Redesigning a minibinder for a viral tail protein

A phenylalanine on a beta strand, with acidic and small polar side chains nearby, marks this site on a tail protein from a viral metagenome. The binder, 79 residues long, meets it with two helices. All structures and outcomes here are computed rather than measured, and may be mistaken.

Target: MGTVYRYKPSSVVAVAGFWSGNTLKVLGDLCQQIYVKAATSTTVFDVSIIDPDTISIRKFTNITGVMNDLTPFPMSGINTIEIDNATVVDETFTVLVCVLER

Starting binder: NFSFNKQGMKRMIYEMFQKMFELLHQEKQYYQAQLAKAAKKGNKKEIQELKKKIRKVNKMIQRAQELMEEAMEEVEEMM

A model of the two together, with the target as the first chain:
Amino acid sequence: MGTVYRYKPSSVVAVAGFWSGNTLKVLGDLCQQIYVKAATSTTVFDVSIIDPDTISIRKFTNITGVMNDLTPFPMSGINTIEIDNATVVDETFTVLVCVLER
Amino acid sequence: NFSFNKQGMKRMIYEMFQKMFELLHQEKQYYQAQLAKAAKKGNKKEIQELKKKIRKVNKMIQRAQELMEEAMEEVEEMM
Repeated sequence: MGTVYRYKPSSVVAVAGFWSGNTLKVLGDLCQQIYVKAATSTTVFDVSIIDPDTISIRKFTNITGVMNDLTPFPMSGINTIEIDNATVVDETFTVLVCVLER
Repeated sequence: NFSFNKQGMKRMIYEMFQKMFELLHQEKQYYQAQLAKAAKKGNKKEIQELKKKIRKVNKMIQRAQELMEEAMEEVEEMM
């Protein structure tokens, strides 16, 4: 059982429906949770995880209000988390990404 | 001493890359400010171009971190 790396940026505002943030280097093996919640429950948005090789390793489209994906997938290195196409201008989000580190 | 020289090299690599990260973050902040202006104008083409620039900066940050760690590892292995 390894430790859990938690990426939880303190201020997430999607300017023109767009926000991006970079994790610290993730030494983990398996992403266990991607949680993204809009402050406005009717906001529709997309979420992407982009790995160090610029590959979109996870993409979620047309999410309404909140997503909480618990499907494990491999994640390591510095990853970019993107929110795009948010339907509320300057929407505020809560972002949490949890990676099991070995 | 051998160990002493290794730490000095690592420190120089770290400081060089920290300056690069500072510049990359400043560039990202500049594009984010321009994105806010483009959004107020409703200029969809400019918005898309600025998103592309921000994505490019994110890629450069990822690559710079990889290069710094590779350089640190080479110093550790050569000594």

Every replacement is made in the binder, on the running best, which is initially the starting design.

1. Q: Does Lys28→Pro/Lys59→Leu/Glu69→Tyr raise, lower or preserve binding? A: It lowers predicted binding sharply, leaving no reliable pose. On helix 2, Lys59 rests against target Thr54 and Glu69 forms a salt bridge with target Lys25. Tyrosine lacks that charge, and proline may distort helix 1, but the three effects cannot be separated.

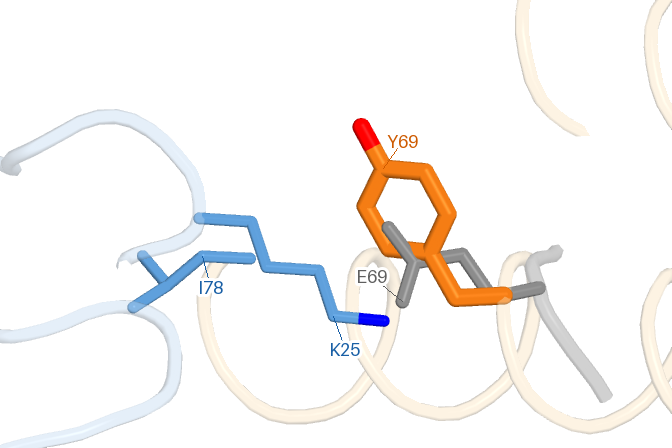
Glu69→Tyr beside target Lys25 and Ile78, with the old side chain gray, the new one orange and target residues blue. Throughout, dashed lines are the polar contacts of just the one model drawn; a bond that most other predictions lack is treated as absent in the text.

2. Q: Does Lys51→Tyr push affinity up or down? A: Far down, as modelled, with no dependable pose. Lys51, on helix 2, lays its hydrocarbon stem on target Phe18 and pairs its charge with target Asp84. A neutral ring probably cannot do both jobs.

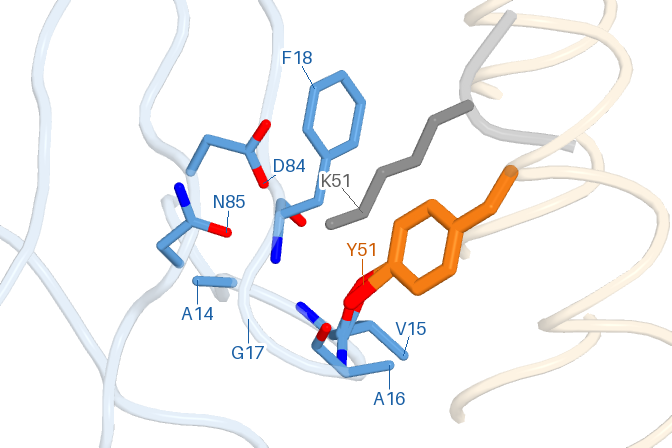
Lys51→Tyr near target Phe18 and Asp84.

3. Q: How would a version differing only by Ile61→Thr compare? A: Predicted affinity is comparable, and the replacement is not kept. Either side chain on helix 2 just grazes target Asn22. Elsewhere, the binder gains a backbone hydrogen bond to Asn22 but loses contacts with target Thr54 and Thr80.

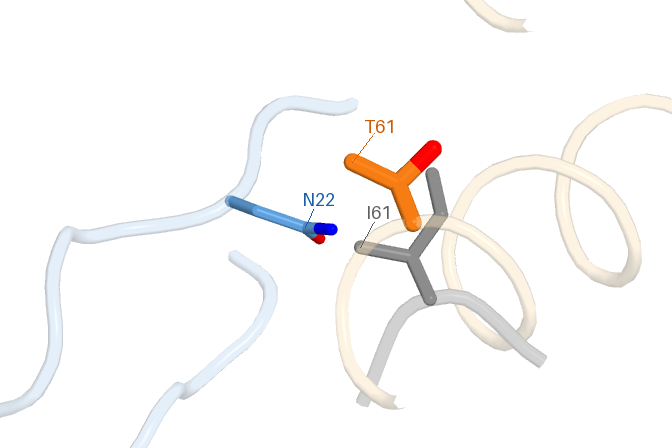
Ile61→Thr beside target Asn22.

4. Q: With Arg55→Val, does the binder become less sticky? A: Yes, it is predicted to be less sticky, and its pose becomes uncertain. Arg55 reaches from helix 2 across target Phe18 and forms salt bridges with target Glu82 and Asp84. Valine has neither the length nor the charge for this.

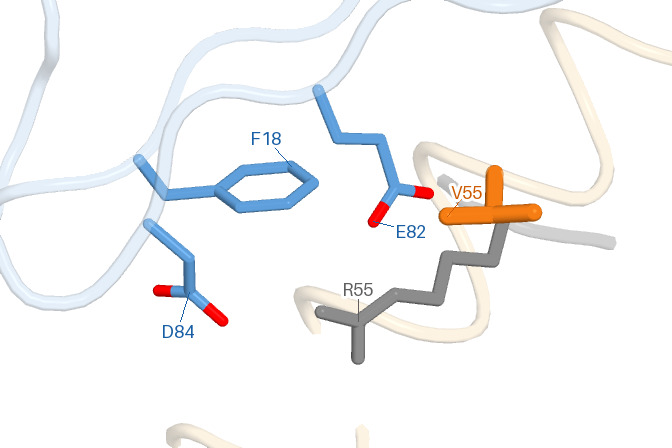
Arg55→Val near target Phe18, Glu82 and Asp84.

5. Q: Is binding increased, decreased or unchanged by Ala39→Asp/Ile47→Tyr/Glu69→Lys? A: Greatly decreased, by prediction, with no settled pose. Ala39, on helix 1, sits against target Ala16, which Ile47 also brushes. Charge and bulk may be unwelcome there, while Lys69 would face the like charge of target Lys25. Any of these could contribute.

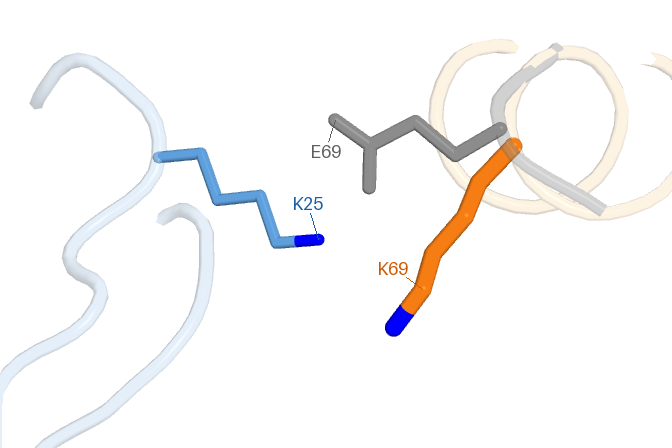
Glu69→Lys beside target Lys25.

6. Q: Would ordering Glu69→Asp give me a better binder? A: Yes, a better one is predicted, and it becomes the running best. Aspartate keeps the salt bridge with target Lys25 but gives up glutamate's packing against it. The shorter side chain may hold the charge more steadily, though the contacts do not explain the gain.

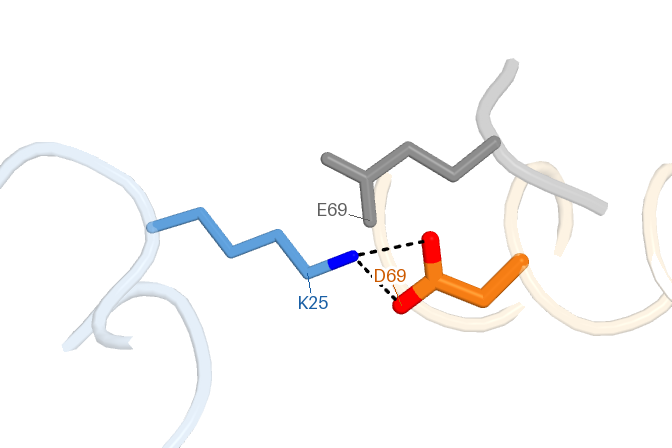
Glu69→Asp beside target Lys25.

7. Q: What does Ile47→Tyr/Arg55→Tyr/Asn58→His do to binding? A: It lowers computed binding greatly, and no convincing pose emerges. Ile47 now leans on target Ala16, and Asn58 hydrogen-bonds to target Ser20 and Asn22. Rings may fit these places poorly, and Arg55's salt bridges are forfeited too.

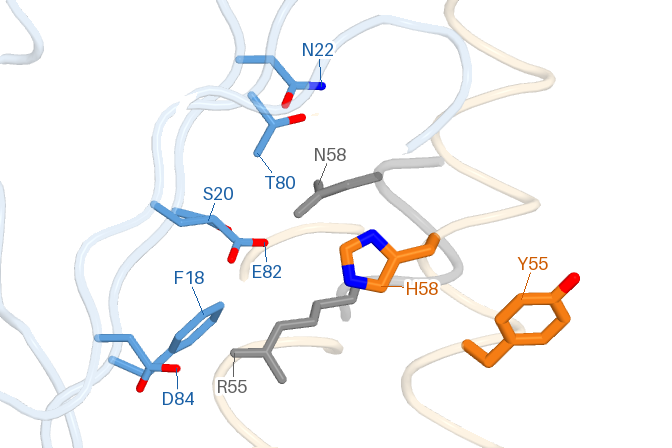
Asn58→His and Arg55→Tyr near target Phe18, Ser20, Asn22, Glu82 and Asp84.

8. Q: Which way does His25→Leu/Arg55→Leu/Glu66→Phe move affinity? A: Far down, in prediction, without a trustworthy pose. Binder His25 has no steady target contact, and Glu66 lies near the like charge of target Asp53. Leucine at 55 cannot pair with the target's acids, a plausible cause given round 4, though not isolated here.

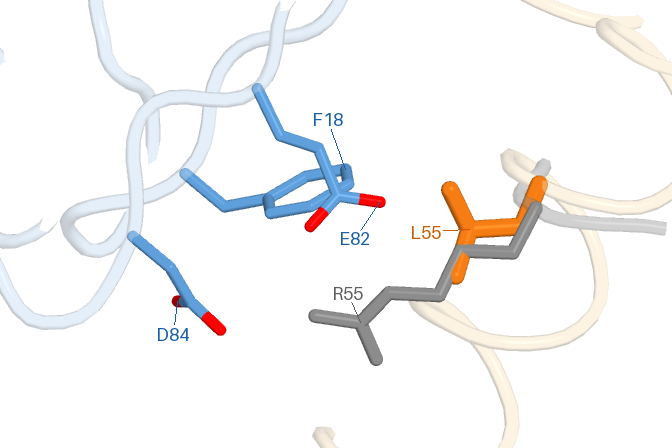
Arg55→Leu near target Phe18, Glu82 and Asp84.

9. Q: Imagine the running best with Lys51→Glu/Arg63→Leu/Glu66→Asn. How does it compare? A: Its expected affinity is much lower, and its pose is unresolved. Arg63 has no lasting contact to lose, and Asn66 removes a possible repulsion. Glu51, however, would set a negative charge beside target Asp84, making it the likeliest suspect.

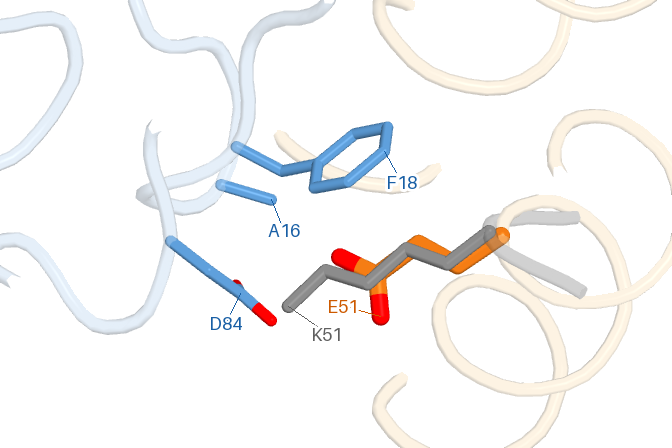
Lys51→Glu near target Ala16, Phe18 and Asp84.

10. Q: Is the Ala36→Met/Lys51→Leu/Ile61→Ser/Glu66→Arg variant less sticky? A: Yes, much less in the model, which cannot place it with confidence. Ala36 and Ile61 only skim the target. Arginine at 66 might suit target Asp53, but leucine at 51 gives up the salt bridge to target Asp84. Blame cannot be assigned among the four.

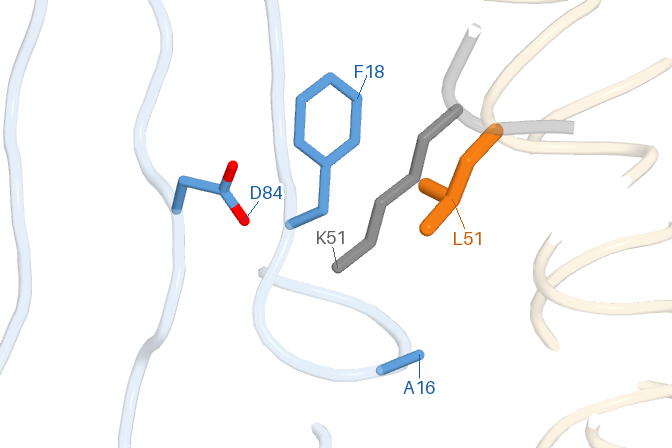
Lys51→Leu near target Ala16, Phe18 and Asp84.

11. Q: How would you classify the effect of Ala39→Met/Lys51→Trp/Gln65→Asp? A: Predicted binding is greatly decreased, with no firm pose. Methionine may crowd target Ala16, tryptophan cannot supply Lys51's charge, and aspartate offers less than Gln65 to lay against target Ile78. All three disturb existing contacts.

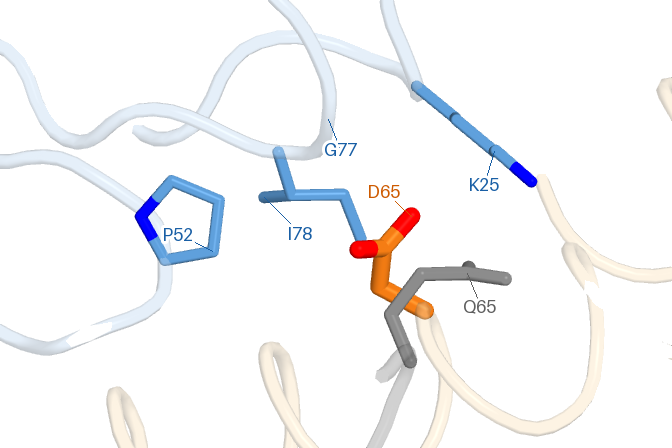
Gln65→Asp near target Lys25 and Ile78.

12. Q: Would Asn1→Ser give me a better binder? A: No, an equivalent one is expected, so the running best stays. This position is at the binder's tip, where neither residue makes steady contact with the target.

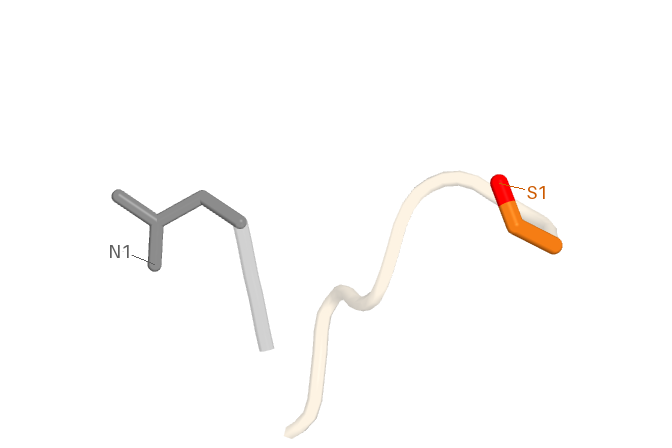
Asn1→Ser, with no target residue close enough to draw.

13. Q: Does Ile54→Val raise, lower or preserve binding? A: It lowers predicted binding. Both side chains on helix 2 touch target Phe18, but valine is one carbon smaller and may fill the space less well. Hydrogen bonds also shift: new ones reach target Pro52 and Thr54, while binder Lys28 loses its bond to target Ser20. Binder Asn58 also comes off target Thr80.

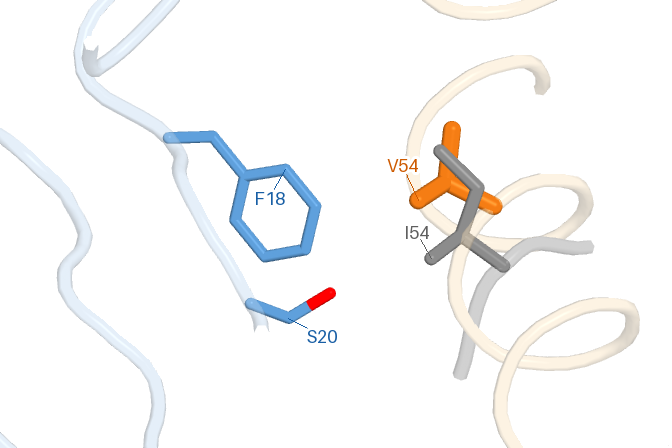
Ile54→Val near target Phe18 and Ser20.

14. Q: Does Gln65→Lys send affinity up or down? A: Far down, as computed. Lysine, on helix 2, still lies against target Ile78 and adds hydrogen bonds to the backbone of target Asn22 and Thr23. Yet binder Lys28 loses target Ser20, and binder Asn58 loses contacts with target Asn22 and Thr80. The new bonds may come at the expense of the wider fit.

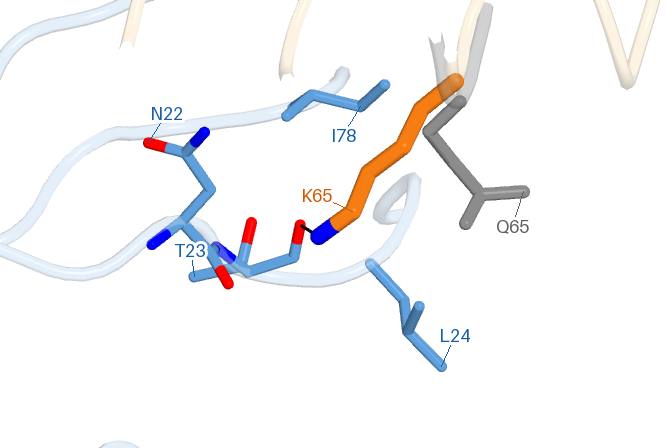
Gln65→Lys near target Asn22, Thr23 and Ile78.

15. Q: How would a version with Gln32→Val/Gln48→Ala/Lys59→Gln/Gln62→Ile compare? A: It has higher predicted affinity and becomes the running best. Val32 gives helix 1 a new contact with target Val15, and Gln59 settles against target Thr54. Ile62 trades glutamine's hydrogen bonds to the target's backbone and Thr80 for packing on target Asn22 and Ile78. Position 48 stays off the interface. Closer nonpolar contact may explain the gain, but no single replacement can be credited.

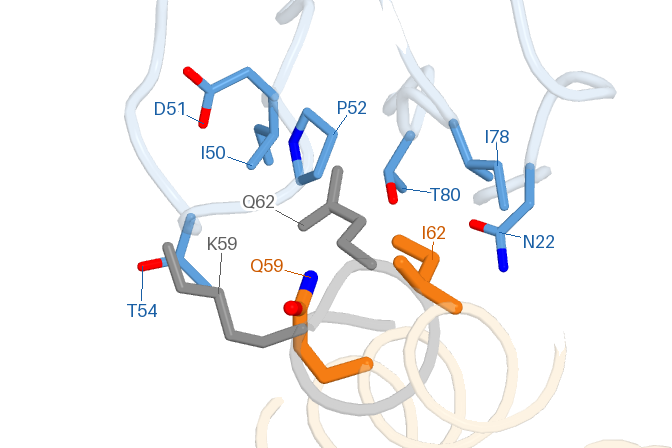
Gln62→Ile and Lys59→Gln near target Asn22, Thr54, Ile78 and Thr80.

16. Q: Does Ala39→Leu/Asn58→Thr/Gln59→Tyr/Glu66→Ile make the binder less sticky? A: Yes, far less by prediction, and no clear pose remains. Threonine may fall short of Asn58's hydrogen bond to target Ser20, while leucine and tyrosine add bulk at target Ala16 and Thr54. Glu66 has only a glancing contact with target Pro52. The individual effects are unknown.

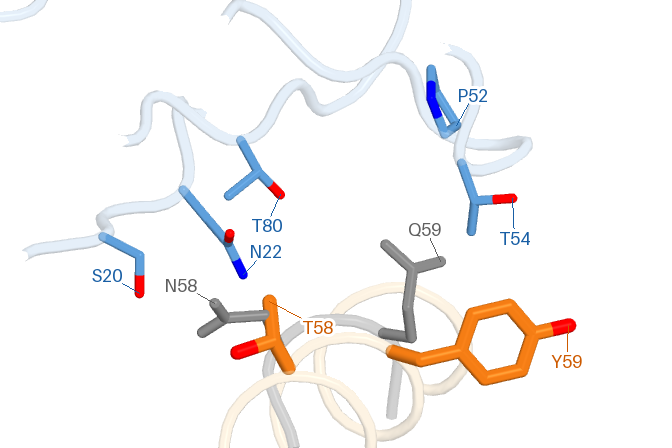
Asn58→Thr and Gln59→Tyr near target Ser20, Asn22 and Thr54.

17. Q: Is binding increased, decreased or unchanged by Ala39→Gly/Lys53→Met/Ala71→Leu? A: Increased, in the model, and all three are kept. Glycine eases off target Ala16, while binder positions 53 and 71 make no steady target contact before or after. Binder Arg63 gains a hydrogen bond to the backbone of target Pro52. A subtle repositioning is possible, but the contacts do not single out a cause.

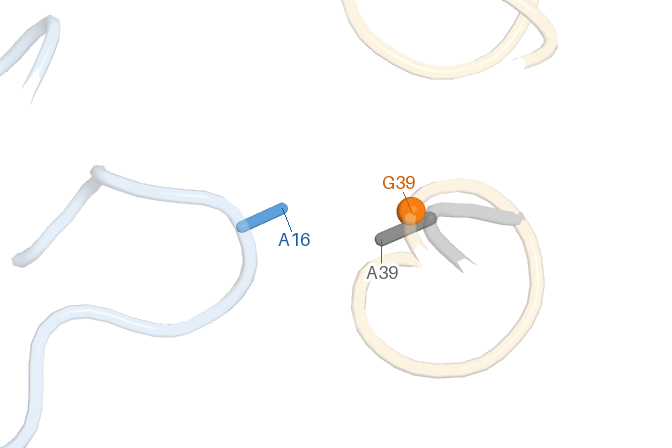
Ala39→Gly beside target Ala16.

The best design overall carries the replacements from rounds 6, 15 and 17. It is predicted to bind far better than the start, with a confidently modelled interface.

Final binder: NFSFNKQGMKRMIYEMFQKMFELLHQEKQYYVAQLAKAGKKGNKKEIAELKKMIRKVNQMIIRAQELMDELMEEVEEMM

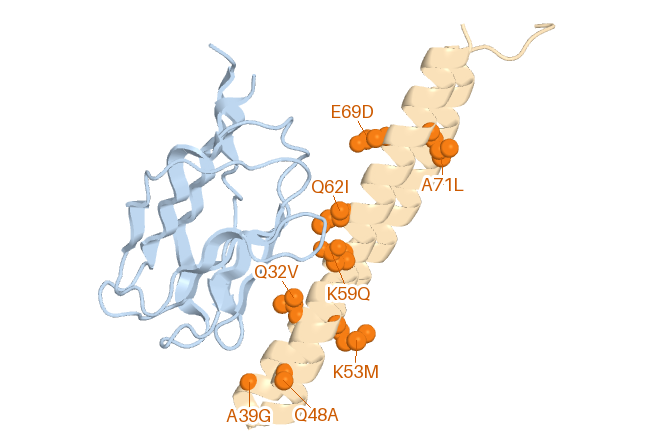
The final complex, with the target pale blue, the binder pale orange and side chains that differ from the start as orange spheres.

What does this target want? The predictions favor surrounding its Phe18 with binder Leu35, Ile54 and the stems of Lys51 and Arg55, whose positive tips meet target Asp84 and Glu82. Every variant that replaces either basic residue fares worse, and even trimming Ile54 to valine costs predicted affinity.

Around that core, the favored design has binder Lys28 and Asn58 hydrogen-bonding to target Ser20, Val32 on target Val15, and Gln59 on target Thr54. Binder Ile62 and Gln65 cover target Ile78, while Arg63 and a short acid at 69 pair with target Asp53 and Lys25, respectively.

The predictions argue against removing the positive charges at binder positions 51 and 55, and against lysine at 65. More tentatively, since these changes come only in groups, they favor keeping position 39 small, Asn58 in place and position 69 acidic.